Side-chain changes in a minibinder against Lachnospiraceae flagellin

This site on a Lachnospiraceae flagellin posed the problem of covering a long, largely helical surface of mixed chemistry. Leucine, isoleucine and alanine offered nonpolar packing, but they lay among charged and polar groups that are costly to bury without partners. All structures and binding outcomes described here were computed; none was measured.

Target sequence: MAYRDENGKITIDDVAAGEDIRKIERAQAILQNALQSLRAAQTEGANSKGQTAQAIYDKSQELINQIQRLDNNLEETTNYIRHVLAVYKAKDEMLKAIMASQNMV

Starting binder, 79 residues: DEEEEENEETYQKIVEYLAEAEKDFVESVKEFADDDDDDDDDLKEQFEEIADLMWDLLKEVVDGGDDKVKKYFKKALGL

A model of the two together, with the target as the first chain:
């Protein structure tokens, strides 16, 4: 996000964007723990018989699929934030170079 | 009946793994939801959809589980 500080300088809020990315990445790490537990449940289900165990196995497969989709979407979100920051930084660097080559009034 | 005892042990392990997965998912929701700047409605919908699936799984376990399984799930979910 861009904002004007008290000196009148426009600044990209890299810290806030970085905190958003870290929060999302922490959520993704926690989701990987959940996936590991669900996959362990599936492995146990492969060793067993019973309609209740099979129903839990089938439901856990649905959960694995949905959590994997969520993880992919979180990854896309962090990639989007990184892309926006990179584009803005490149535009800011180009503006600084233009101003350095000219005496702006 | 030996198969029945093995299925009960395996069933309890499956339930324990599912309870841990639910706990981890709720923790992930808290990490994501603490960000007030996140206005991505699609991601919030996905969290809600997964919560519904986990609730359906909990109901399946409660309906089919013994008292030990039900007690374990209630403890794991903070109920």
């Amino acid at each position: 996000m861009a904002y004007r500080d008290e000196n009148g300088k426009i600044t990209i809020d890299d810290v806030a964007a970085g905190e958003d990315i870290r929060k999302i990445e922490r959520a993704q790490a926690i989701l990987q723990n959940a996936l590991q537990s669900l996959r362990a449940a599936q492995t146990e289900g492969a060793n067993s018989k019973g309609q209740t165990a099979q129903a839990i196995y089938d439901k856990s497969q649905e959960l694995i699929n949905q959590i994997q989709r969520l993880d992919n979407n979180l990854e896309e979100t962090t990639n989007y934030i990184r892309h926006v920051l990179a584009v803005y930084k490149a535009k800011d660097e180009m503006l600084k170079a233009i101003m350095a080559s000219q005496n702006m009034v | 009946d030996e198969e029945e005892e093995e299925n009960e042990e395996t069933y309890q392990k499956i339930v324990e793994y599912l309870a841990e997965a639910e706990k981890d998912f709720v923790e992930s929701v808290k990490e994501f939801a603490d960000d007030d700047d996140d206005d991505d409605d699609d991601l919030k919908e996905q969290f809600e959809e997964i919560a519904d699936l986990m609730w359906d799984l909990l109901k399946e376990v409660v309906d089919g589980g013994d008292d030990k399984v039900k007690k374990y799930f209630k403890k794991a979910l903070g109920l």

All mutations were made in the binder, and each trial was compared with the working design, the best obtained up to that point.

Trial 1. Asn7 to Tyr, Ile14 to Thr and Gln46 to Thr were together predicted to weaken binding. Asn7 and Gln46 had hydrogen-bonded to target Ser48 and Asn73, respectively, and Ile14 had rested against target Glu44. The variant had no reliable pose, so disruption of these contacts was only a possible explanation.

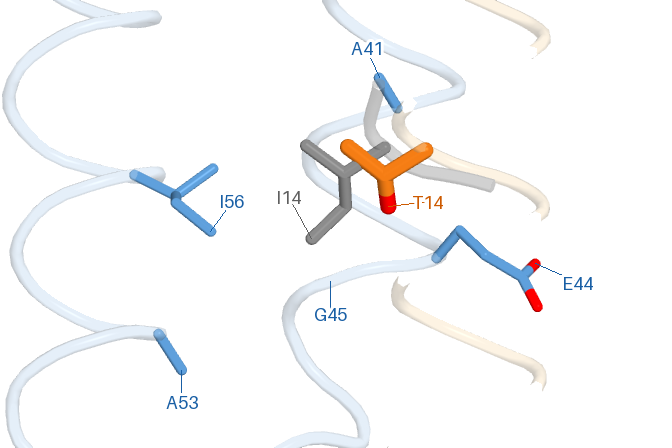
Ile14 to Thr near target Glu44, Gly45 and Ile56, with the old side chain gray, the new one orange and target residues blue. These views use one predicted model apiece and draw its polar contacts as dashes; the discussion ignores those that don't recur across predictions.

Trial 2. With Tyr17 to Phe, Glu31 to Gln, Asp56 to Glu and Leu57 to Asn, predicted affinity fell. The set removed the hydroxyl from a ring lying over target Ala40, Ala41 and Glu44, neutralized the salt-bridge partner of target Arg26, and replaced a leucine covering target Ile56 with a polar amide. The complex was too uncertain to show which mattered.

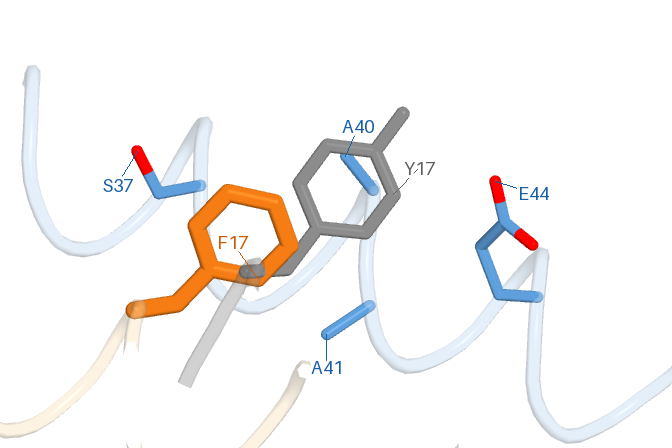
Tyr17 to Phe beside target Ala40, Ala41 and Glu44.

Trial 3. Asp24 to His, Glu31 to Val and Gly64 to Ala were predicted to strengthen binding and entered the working design. His24 stayed against target Asn33 and Ala34, while Ala64 packed on target Thr52, which glycine had only grazed. Val31 gave up the salt bridge but still met target Arg26 and Ala27, suggesting that nonpolar contact sufficed there.

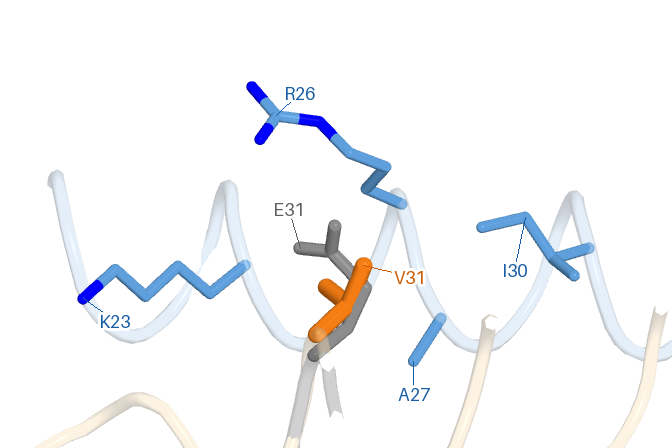
Glu31 to Val beside target Arg26 and Ala27.

Trial 4. Thr10 to Ile with Tyr11 to Asp left predicted affinity essentially unchanged, and the pair was not adopted. Ile10 reached beyond target Glu44 to Asn47 and Ser48, whereas Asp11 kept target Thr52 but lost the ring's contact with Ile56. Gain and loss may have cancelled.

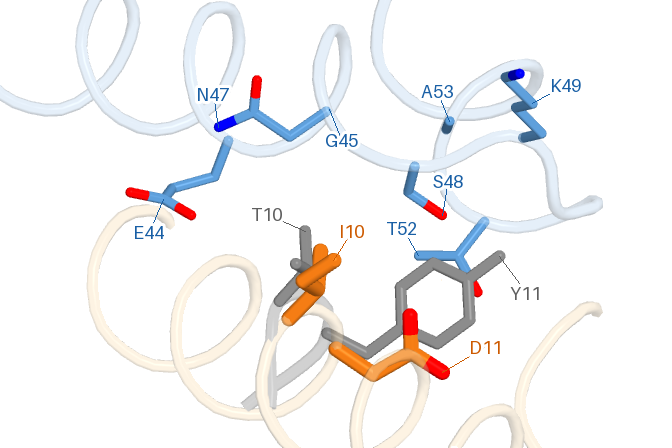
Thr10 to Ile and Tyr11 to Asp near target Glu44, Ser48 and Thr52.

Trial 5. After Glu20 to Lys, Asp41 to Glu and Val61 to Ala, predicted affinity rose, and all were kept. Lys20 and Ala61 had only faint contact with target Ser37 and Ile56, respectively, and position 41 remained off the interface. Elsewhere, binder Tyr11 gained a hydrogen bond to the backbone of target Ala53, and binder Ala21 met target Ser37, so the benefit may have been indirect.

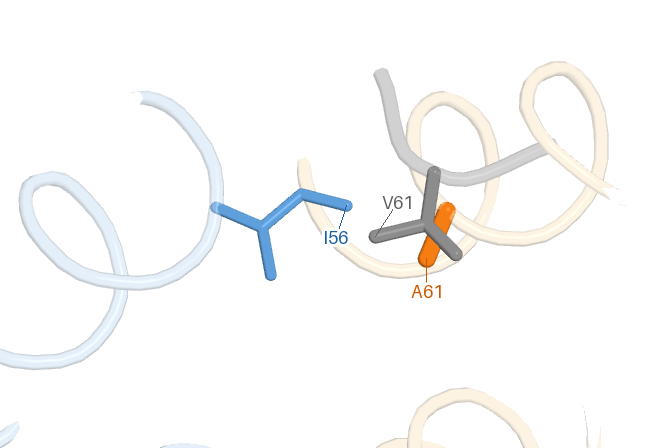
Val61 to Ala beside target Ile56.

Trial 6. Ser28 to Ala, Met54 to Val and Gly65 to Met were predicted to weaken binding greatly. Ala28 lost the serine's hydrogen bond to the backbone of target Ala27 and most of its packing on Ile30 and Leu31. The shorter Val54 scarcely reached target Leu63, and Met65 made no lasting contact. Trimming these central side chains probably loosened the fit.

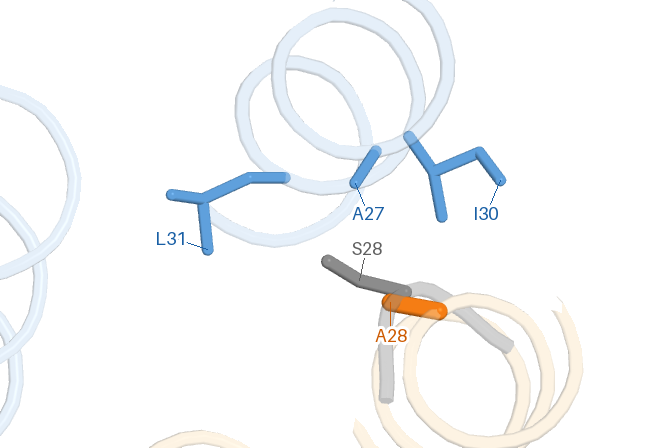
Ser28 to Ala near target Ala27, Ile30 and Leu31.

Trial 7. The combination of Lys20 to Phe, Ser28 to Leu and Ile50 to Arg sharply lowered predicted affinity. No dependable pose emerged. Leucine brought bulk and no hydroxyl to the serine's place against target Ala27, Ile30 and Leu31, and arginine put a charge where Ile50 had covered target Ile67 and Leu70; either could have been costly.

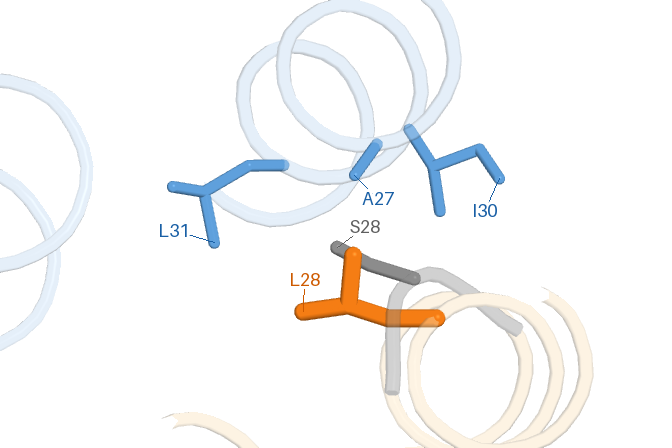
Ser28 to Leu near target Ala27, Ile30 and Leu31.

Trial 8. Thr10 to Asn, Ile14 to Glu, Phe25 to Trp and Glu27 to Lys caused a large fall in predicted affinity. Ile14 had packed against target Glu44, where another carboxylate might be repelled. Phe25 had fitted among target Leu31, Ile67 and Leu70, possibly leaving little room for tryptophan. Without a credible pose, neither idea could be checked.

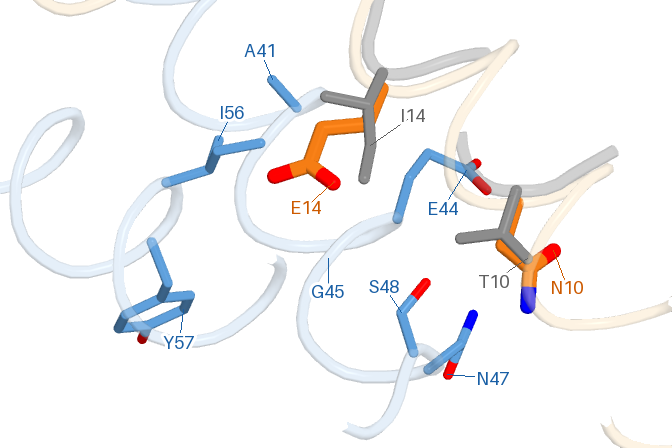
Ile14 to Glu and Thr10 to Asn near target Glu44, Gly45 and Ser48.

Trial 9. Under Tyr17 to Leu, Phe32 to Leu, Gln46 to Glu and Ile50 to Tyr, binding was predicted to weaken severely. The binder could not be placed with confidence. The set removed rings from target Ala40, Ala41 and Leu74 and altered both the charge and the bulk facing target Leu70, so no single cause could be assigned.

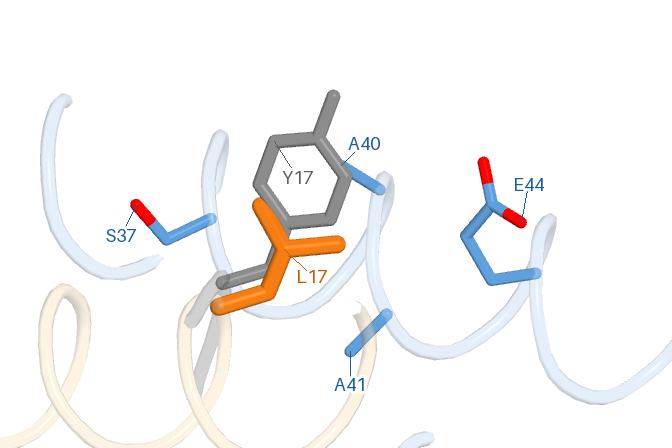
Tyr17 to Leu beside target Ala40, Ala41 and Glu44.

Trial 10. Thr10 to Ile and Tyr11 to Asp, now with Val26 to Arg and Glu27 to Lys, raised predicted affinity and were carried forward. Asp11 hydrogen-bonded to the backbone of target Gln51, Thr52 and Ala53, plausibly because a carboxylate suits exposed amides near the start of a helix. Ile10 added target Ser48, and binder Ile14 gained packing on target Thr52, Ala53 and Ile56. Arg26 and Lys27 made no steady contacts, but since the first pair had been neutral in trial 4, they or the mutations from trial 5 may have contributed.

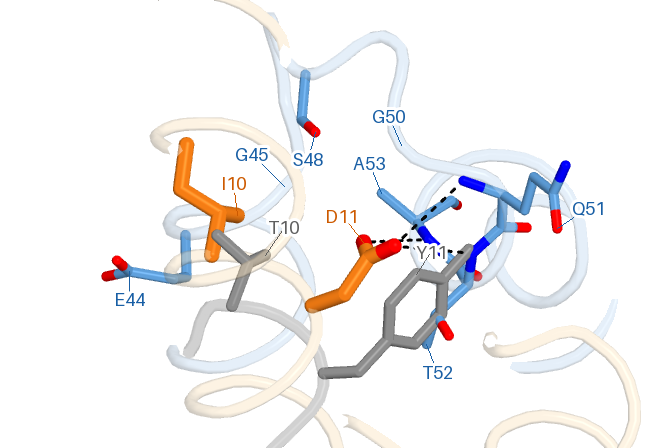
Tyr11 to Asp and Thr10 to Ile near target Ser48, Gln51, Thr52 and Ala53.

Trial 11. Asn7 to Leu, Phe32 to Leu and Asp36 to Thr were predicted to weaken binding substantially. Leu7 only skimmed target Lys49 and Gly50, which asparagine had packed against, while Leu32 exchanged target Ile30 for Ile24 and Leu74. Thr36 lost the salt bridge to target Lys23; binder Asp35 took it over, apparently without offsetting the combined cost.

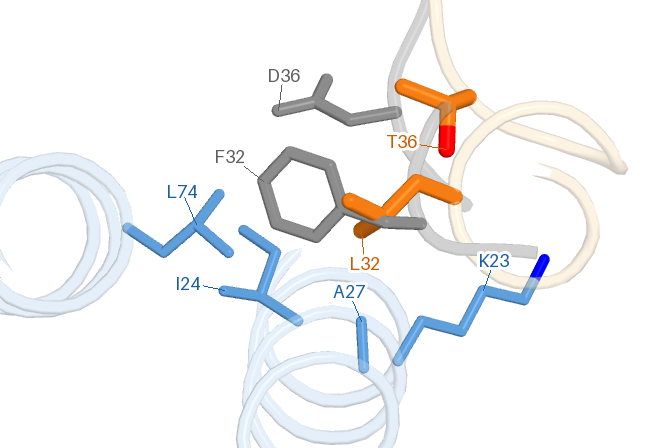
Phe32 to Leu and Asp36 to Thr near target Lys23, Ile24 and Leu74, with the old binder laid onto the new pose.

Trial 12. With Glu3 to Trp, His24 to Tyr and Asp36 to Glu, predicted affinity fell steeply. Tyr24 packed more extensively than histidine, on target Ile30, Asn33 and Ala34, but Trp3 found no stable partner. Glu36 lost the bridge to target Lys23 despite keeping its charge, hinting that side-chain length mattered in this loop.

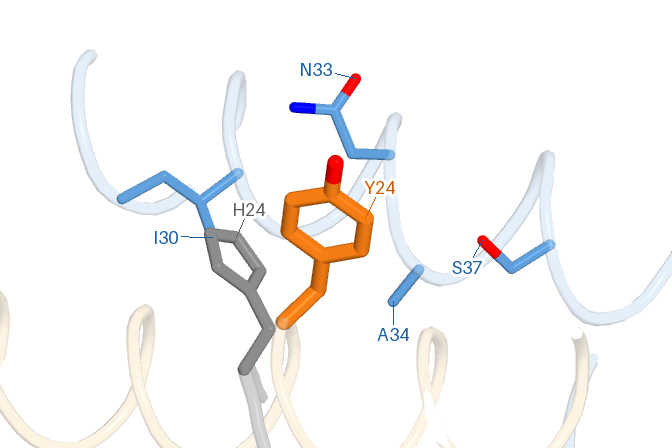
His24 to Tyr near target Ile30, Asn33 and Ala34, with the old binder laid onto the new pose.

Trial 13. Asp11 to Asn, Lys13 to Pro, Leu43 to Phe and Ala64 to Glu lowered predicted affinity. Asn11 lost the hydrogen bonds to the target backbone, and Pro13, a poor helix former, gave up a salt bridge with target Glu44. Phe43 traded target Leu70 for Thr77, and Glu64 packed on target Thr52. Binder Ile10 moved from target Glu44 toward Ile56, suggesting a displaced first helix.

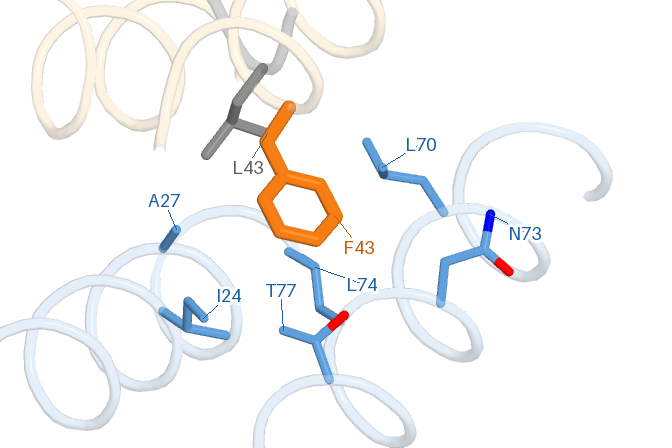
Leu43 to Phe near target Leu70, Leu74 and Thr77.

Trial 14. Ala21 to Ile, Phe25 to Thr and Glu49 to Asp were predicted to weaken binding drastically, leaving no trustworthy pose. Threonine was probably too small and polar to replace a ring covering target Ile30, Leu31 and Ala34, and Ile21 may have crowded the helix around target Ser37. Glu49 had only brushed target Gln66.

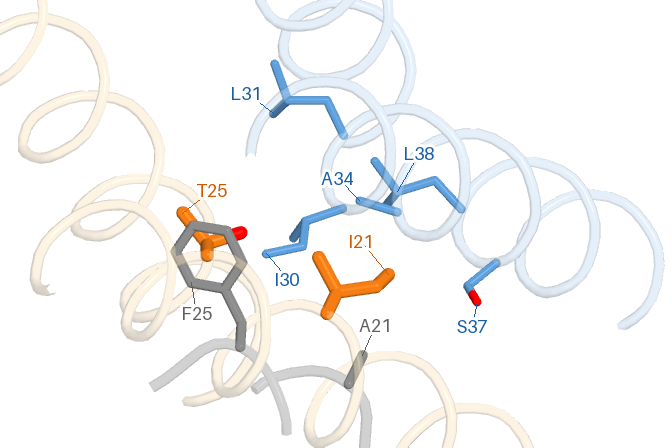
Ala21 to Ile and Phe25 to Thr near target Leu31, Ala34 and Ser37.

Trial 15. Phe32 to Tyr, Glu49 to Asp and Gly65 to Met made little difference to predicted affinity and were not retained. The ring at position 32 shifted from target Ala27 and Ile30 to Ile24 and Leu74, apparently exchanging one nonpolar patch for another. Positions 49 and 65 lost only marginal contacts.

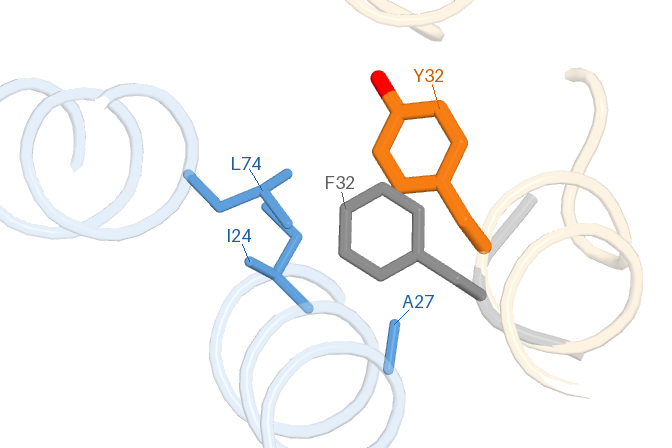
Phe32 to Tyr near target Ile24, Ala27 and Leu74, with the old binder laid onto the new pose.

Trial 16. Glu22 to Arg with Gly65 to Met was predicted to strengthen binding, and both joined the working design. Neither new side chain had a steady target contact, so direct interactions did not explain the gain. Elsewhere, binder Lys20 settled against target Ser37, and binder Ser28 recovered the hydrogen bond to the backbone of target Ala27 that had lapsed in trial 10.

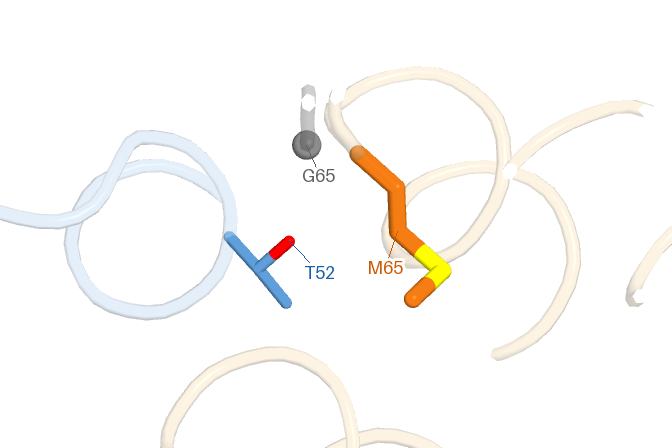
Gly65 to Met near target Thr52.

Trial 17. Lys20 to Pro and Asp36 to His brought a large drop in predicted affinity. Pro20 nearly lost contact with target Ser37 and may have distorted the first helix, where binder Ser28 lost its hydrogen bond. His36 removed a like-charge approach to target Asp20, but also the salt bridge to Lys23.

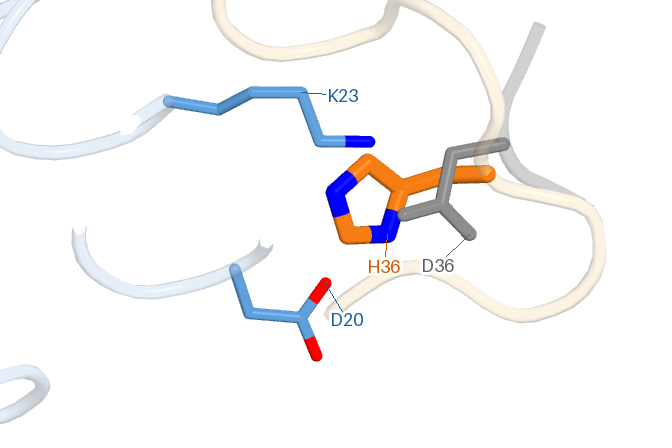
Asp36 to His near target Asp20 and Lys23.

Trial 18. On combining Ser28 to Ala, Met54 to Val and Ala76 to Ile, predicted affinity fell markedly. Ala28 retained target Ile30 but lost Leu31 and the hydrogen bond to Ala27. Val54 still packed on target Leu63, and Ile76 lay off the interface. The echo of trial 6 implicated the shared mutations at positions 28 and 54, without separating them.

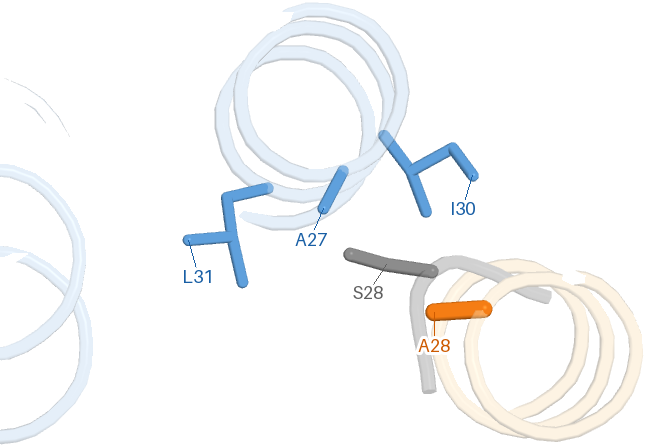
Ser28 to Ala near target Ala27, Ile30 and Leu31.

The best design overall came from trial 16 and carried the mutations of trials 3, 5, 10 and 16. It had a confidently modelled interface and was predicted to bind far more strongly than the starting binder.

Final sequence: DEEEEENEEIDQKIVEYLAKARKHFRKSVKVFADDDDDDDEDLKEQFEEIADLMWDLLKEAVDAMDDKVKKYFKKALGL

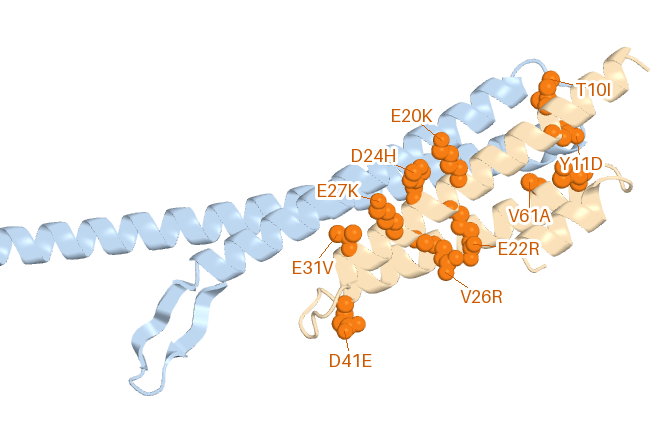
The final complex, with the target pale blue, the binder pale orange and side chains differing from the start shown as orange spheres.

The predictions favored a binder whose first two helices covered the target's nonpolar residues, although grouped mutations left individual preferences as inferences. On the first helix, this meant aliphatic Ile14 by target Glu44 and Ile56, aromatic Tyr17 over target Ala40 and Ala41, small Ala21 against target Ala34 and Leu38, Phe25 among target Leu31, Ile67 and Leu70, and a ring at position 32 near target Leu74. On the second, hydrophobic Leu43, Phe47, Ile50, Met54 and Leu57 followed the target from Leu74 back to Ile56.

The favored polar groups had specific partners: binder Ser28 with the backbone of target Ala27, binder Gln46 with target Asn73, and binder Asp36 with target Lys23. Binder Asp11 bonded to the target backbone when adopted but had no steady contact in the final model, and the salt bridge to target Arg26 appeared dispensable. The predictions argued against proline in the first helix, polar or charged replacements at positions 14, 25, 50 and 57, added bulk at positions 21 and 25, and substitution of Ser28 or Asp36.